The starting design is a nanobody that rests all three of its CDR loops against a BrnT family toxin from a Bryobacterales bacterium. Every structure and binding outcome here is a computational prediction, with no assay behind it.

Target: MSFVYEFEWDRSKASANVTKHAVDFKLAATVFKDPLAATIFDGDHSGDEQRWVTIGKDEDGRYILVVHTFQEVEPNRASVRIISARRPTKPEIAQYEETYQ

Starting nanobody: QVQLVESGGGVVQTGDSLMLSCTVSGHTSSIEAVGWFRQTPRKQREFVAAIHWTGGMTIYGNSVKGRFTVSRDNAKNMVYLRMNSLKPEDTAVYFCAVVPKGRLLRRRPSAFDYWGQGTQVTVSS

Folding the sequences together gives this model.
Amino acid sequence: MSFVYEFEWDRSKASANVTKHAVDFKLAATVFKDPLAATIFDGDHSGDEQRWVTIGKDEDGRYILVVHTFQEVEPNRASVRIISARRPTKPEIAQYEETYQ
Amino acid sequence: QVQLVESGGGVVQTGDSLMLSCTVSGHTSSIEAVGWFRQTPRKQREFVAAIHWTGGMTIYGNSVKGRFTVSRDNAKNMVYLRMNSLKPEDTAVYFCAVVPKGRLLRRRPSAFDYWGQGTQVTVSS
């Protein structure tokens, strides 16, 4: 049995994200299929709920930076709520592609 | 600096379960994540699983999804790898290692520092 992600998001936030960043949350969710995706805990924005940043390639091969939650609901299943998504900057892409400096 | 020591390896049979432990000591406040890799002779280290130190988000390698689980106990400074439904191809030396705070967790050895010395897991047919 494979590991399964279940995605959710606020519809009005998804619409605002397209307006602001030109990134569709449905496309952003495909980053979680990227075996090379990178993650980091978002301590600056983790108030009452914990948030992570994931950078990876979407199904079209383009980079997306996704801010999201994570909750393991079963050993093989996690719930992910997408909060925002945007194109990463060149330095952020470089961090994804390399391990030094 | 942090130091990591793996334990719990051994010889088991196909279909068995085994739990590995990684004891983490030193400056644990400087940890983003702890991960498990495995290596067979003449092959590169393969990513197995990792867990973020804060919040416990988990990530798994494709060859172990659904069979292995990673967990942590921050109060004991321990990270665990529960391996179920073991197969002969899981035979390897298993290493734990740290992603330092501020670095992205990636499924590559180059993202990790402070490697442990490894523990052997052998799965007999």

Numbering runs sequentially along each chain, not by an antibody scheme. In CDR1, Glu32 touches target Ile40 and Phe41. CDR2 sets His52, Thr54 and Met57 against a largely aromatic surface, while CDR3 contributes Leu104 through Arg107. Framework residues Tyr60 and Lys65 lean on target Phe3. Each round edits the parent, the best design so far.

The short version for phenylalanine in place of Ser110, in CDR3: likely no change in binding. Serine grazes target Thr99, whereas the ring packs against Thr99 and Tyr100. Binder Leu104 and Arg106 lose contacts with target Gln95, perhaps cancelling the gain. The parent stays.

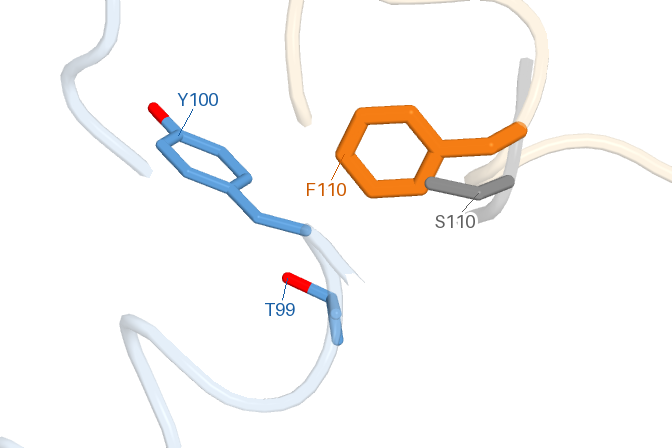
Phenylalanine (orange) in place of Ser110 (gray), with target Thr99 and Tyr100 (blue). The close-ups each come from a single predicted structure, whose polar contacts are dashed; a bond that most other predictions lack is treated as absent in the text.

Predicted affinity with serine in place of Gly55 (CDR2) and tryptophan in place of Arg103 (CDR3) goes down sharply. Both original residues only skim the target, and the variant has no reliable pose, so neither edit can be singled out. Both are dropped.

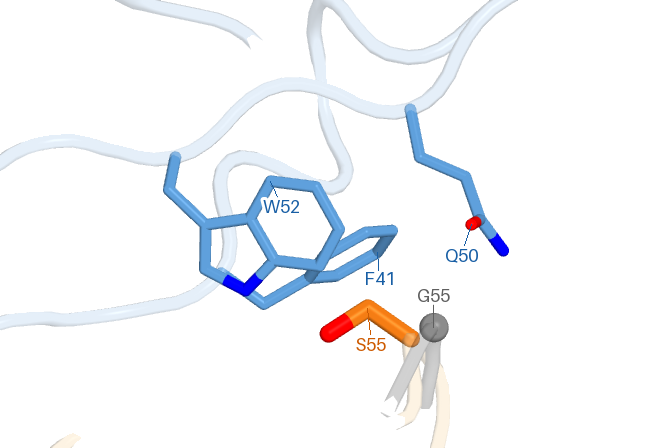
Serine in place of Gly55, overlaid on the parent's pose, near target Phe41, Gln50 and Trp52.

What phenylalanine in place of His52 produces is tighter predicted binding. Histidine hydrogen-bonds to target Thr39 and lies against Thr39, Ile40 and Trp52. Phenylalanine gives up the bond, keeps the packing and adds target Phe41, suggesting that this greasy patch prefers a nonpolar ring. This becomes the parent.

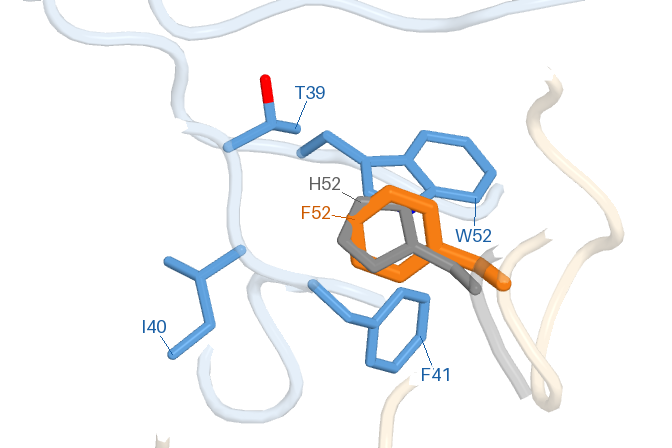
Phenylalanine in place of His52, with target Thr39, Ile40, Phe41 and Trp52.

An edit is made to CDR3: valine in place of Leu104. Predicted binding declines, so leucine stays. Both residues touch target Ala38 and Ile40, but the shorter valine may fill the space less well.

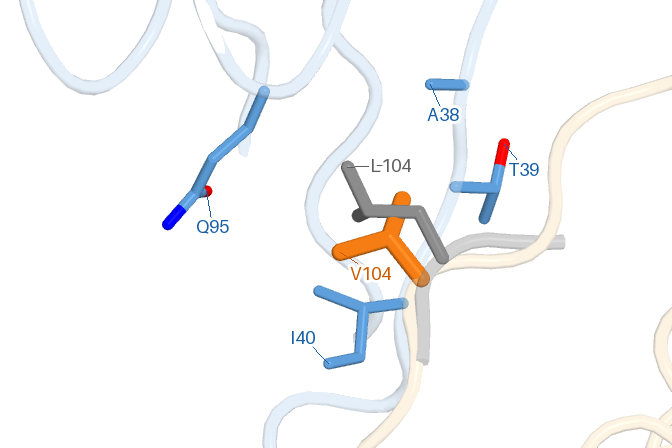
Valine in place of Leu104, with target Ala38 and Ile40.

For phenylalanine in place of Arg107, the short version is likely much worse binding. This CDR3 arginine hydrogen-bonds to the backbone of target Pro35, which a phenyl ring cannot do. That may matter, though the variant cannot be placed with confidence. Arginine remains.

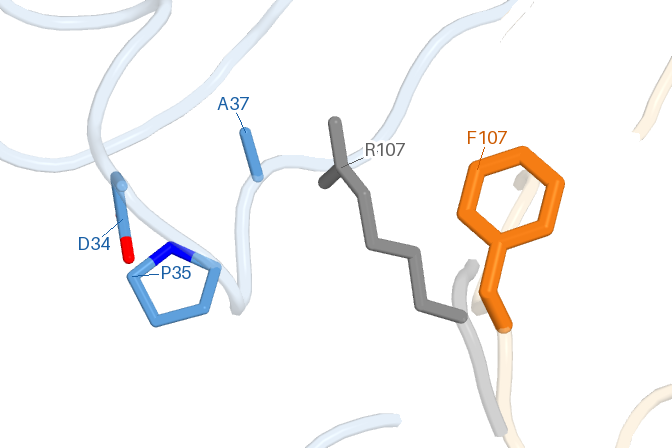
Phenylalanine in place of Arg107, overlaid on the parent's pose, near target Asp34, Pro35 and Ala37.

With glutamine in place of Arg106, predicted affinity goes up. Both touch target Ala38 and hydrogen-bond to Thr99, but glutamine trades a bond to the target backbone at Gln95 for bonds at Leu36 and Tyr96. Binder Arg108 also gains a bond to that tyrosine's backbone. The compact amide, both donor and acceptor, seems to fit better, and it carries forward.

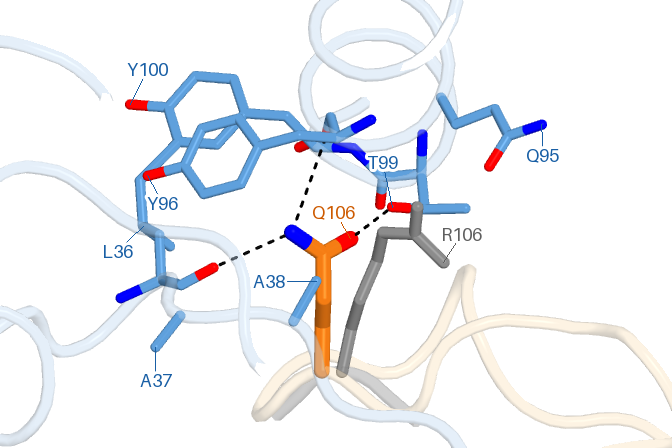
Glutamine in place of Arg106, with target Leu36, Ala38, Gln95, Tyr96 and Thr99.

Isoleucine in place of Arg103 produces weaker predicted binding and is set aside. Either residue only brushes the target. Binder Arg107 loses a hydrogen bond to the backbone of target Asp34, so the effect may be indirect.

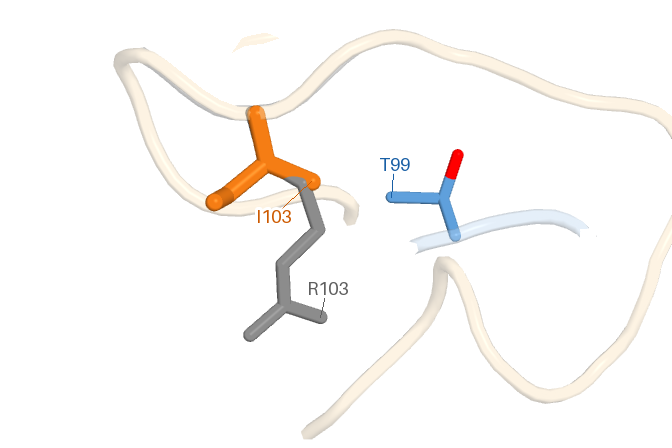
Isoleucine in place of Arg103, near target Thr99.

This round puts isoleucine in place of Met57, and the outcome is a steep predicted decline. Methionine nestles among target Thr39, Trp52, His68 and Phe70. A stiffer, branched side chain plausibly cannot follow it there, although no dependable pose confirms this. Methionine stays.

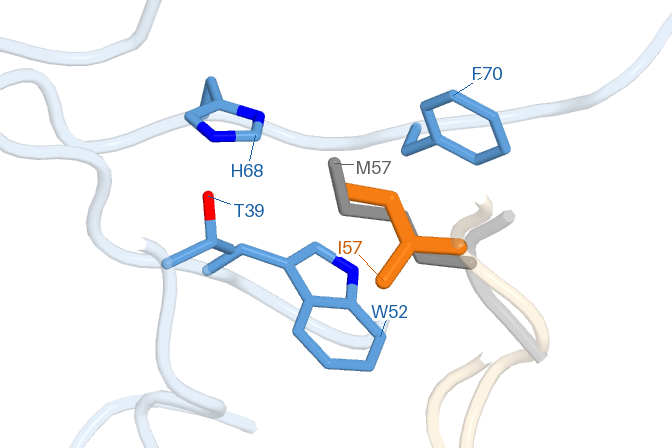
Isoleucine in place of Met57, with target Thr39, Trp52, His68 and Phe70.

In short, glycine in place of Ser110 likely leaves binding unchanged. Serine has only glancing contact with target Thr99 and Tyr100, and glycine with Tyr100, so there seems little to lose. The parent is kept.

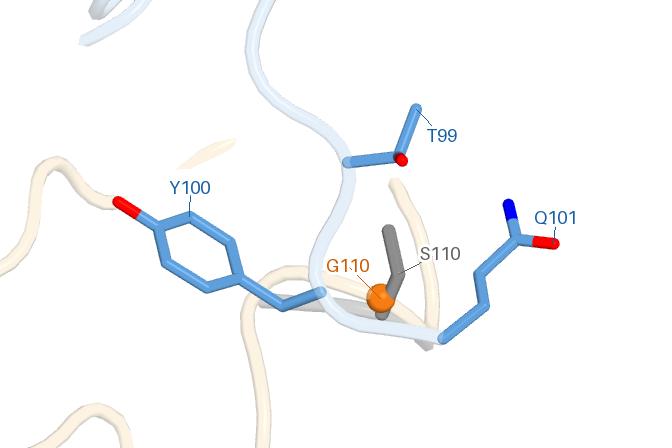
Glycine in place of Ser110, near target Thr99, Tyr100 and Gln101.

Predicted affinity goes down with tyrosine in place of Ile59, in CDR2. Isoleucine hardly reaches target Thr39, while tyrosine both packs against it and hydrogen-bonds to it. These added contacts do not explain the decline, and the edit is dropped.

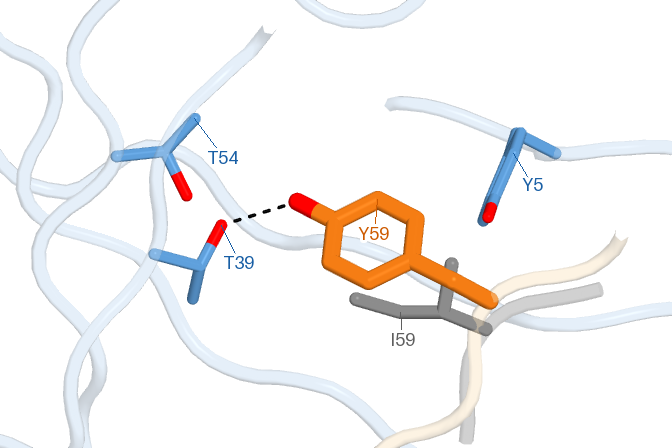
Tyrosine in place of Ile59, with target Tyr5, Thr39 and Thr54.

What leucine in place of Gly102 and lysine in place of Ser110 produce is far weaker predicted binding. Both CDR3 positions have only slight target contact in the parent, and the variant's pose is uncertain. The loop may need glycine's flexibility, but the edits cannot be separated. Neither is kept.

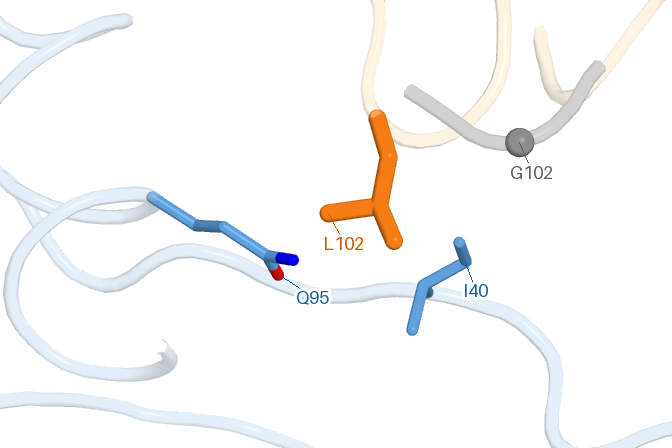
Leucine in place of Gly102, overlaid on the parent's pose, near target Ile40 and Gln95.

Two edits are made to CDR3: arginine in place of Pro100 and phenylalanine in place of Leu104. Predicted binding improves, and both join the parent. The ring keeps leucine's contacts with target Ala38, Ile40 and Gln95 and adds Thr39 and Ile55, while binder Arg108 settles against target Leu36. Fuller hydrophobic packing is a plausible reason. Binder position 100 has no steady contact before or after, but it could shape the loop, so neither edit gets sole credit.

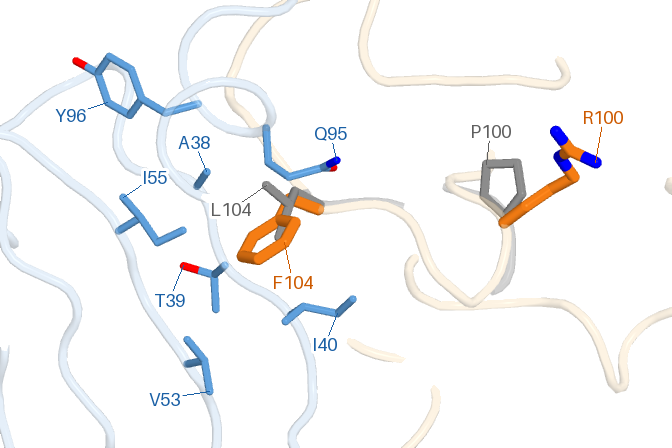
Phenylalanine in place of Leu104 and arginine in place of Pro100, with target Ala38, Thr39, Ile40, Ile55 and Gln95.

The short version for valine in place of Leu105 with arginine in place of Gln106: likely worse binding. Valine preserves the backbone-to-backbone hydrogen bond with target Thr39. Arginine bonds to the target backbone at Gln95 instead of Leu36, and binder Arg108 comes off Leu36 too. This fits the earlier preference for glutamine, though valine may contribute. The parent stands.

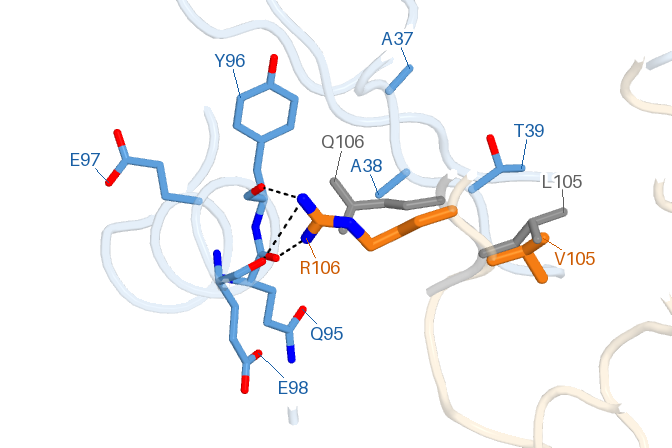
Valine in place of Leu105 and arginine in place of Gln106, with target Ala38, Thr39, Gln95 and Tyr96.

Predicted affinity falls a long way with glycine in place of Phe104. The ring's broad packing shrinks to faint contact with target Ala38, Thr39 and Ile40, presumably leaving a hydrophobic hollow unfilled. Phenylalanine stays.

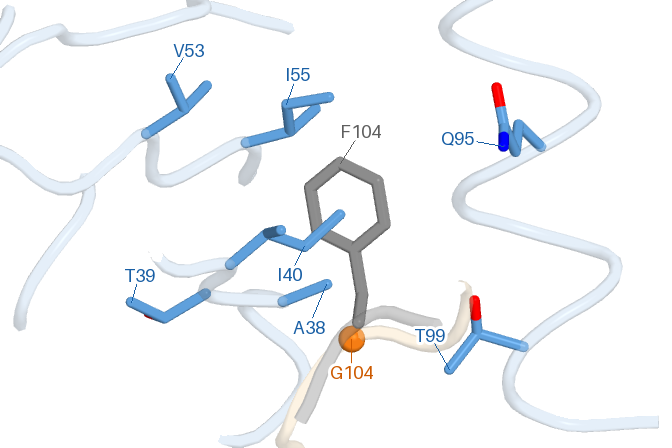
Glycine in place of Phe104, with target Ala38, Thr39, Ile40, Ile55 and Gln95.

Tryptophan in place of Phe52 and serine in place of Gly102 produce weaker predicted binding. The larger ring still meets target Thr39 and Trp52 but loses Ile40, which serine, like glycine, merely grazes. Either edit could be responsible, and both are discarded.

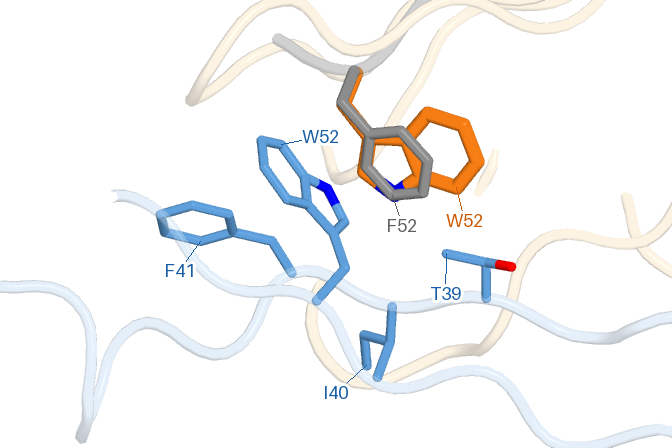
Tryptophan in place of Phe52, with target Thr39, Ile40, Phe41 and Trp52.

CDR2 now takes leucine in place of Phe52 and serine in place of Thr54. The outcome is a predicted decline, so the parent holds. Serine keeps threonine's contact with target Phe41, whereas leucine loses target Ile40. That echoes the tryptophan variant, although a second edit again clouds the cause.

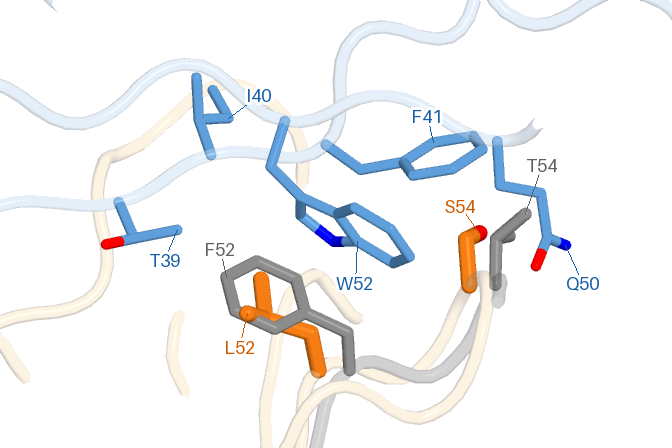
Leucine in place of Phe52 and serine in place of Thr54, with target Thr39, Ile40, Phe41 and Trp52.

In brief, tyrosine in place of Ala111 likely means much worse binding. This CDR3 alanine has no lasting target contact. Tyrosine reaches target Thr99, while binder Glu32 loses its packing against target Ile40. The bulk may disturb the loops, but the contacts hardly account for so large a drop. Alanine is retained.

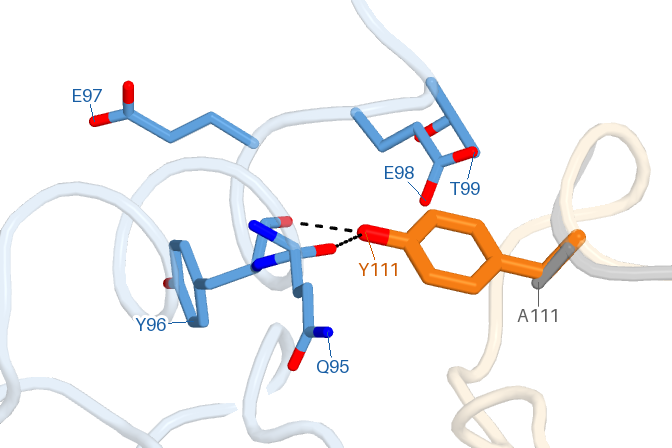
Tyrosine in place of Ala111, with target Gln95 through Thr99.

The best design overall carries Phe52, Arg100, Phe104 and Gln106. It is predicted to bind far better than the starting nanobody, and its interface is modelled with confidence.

Final nanobody: QVQLVESGGGVVQTGDSLMLSCTVSGHTSSIEAVGWFRQTPRKQREFVAAIFWTGGMTIYGNSVKGRFTVSRDNAKNMVYLRMNSLKPEDTAVYFCAVVRKGRFLQRRPSAFDYWGQGTQVTVSS

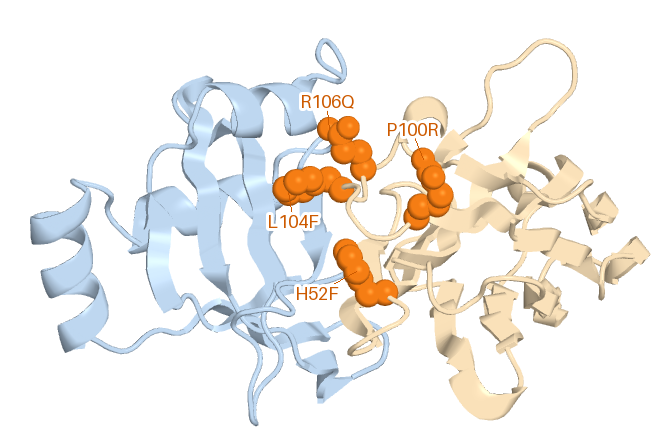
The final complex, with the target pale blue, the binder pale orange and the changed side chains as orange spheres.

The predictions favor a binder that grips the target strand from Ala38 to Phe41 with nonpolar side chains. Phenylalanine does best among the residues tried at binder positions 52 and 104, both touching target Ile40, and flexible Met57 suits the patch formed by target Trp52, His68 and Phe70. Binder Glu32, Thr54, Tyr60 and Lys65 fill out the footprint.

On the polar side, the favored design pairs its Leu105 backbone with target Thr39 and uses the amide at Gln106 to bridge the target backbone at Leu36 and Tyr96. Target Glu98 forms a salt bridge with binder Arg108 and a hydrogen bond with binder Ser110.

The predictions argue against shrinking binder residue 104, putting isoleucine at 57 or swapping Arg103 or Arg107 for a hydrophobic residue. They also give no reward for aromatic rings at 59, 110 or 111, where new contacts come with unchanged or weaker expected binding.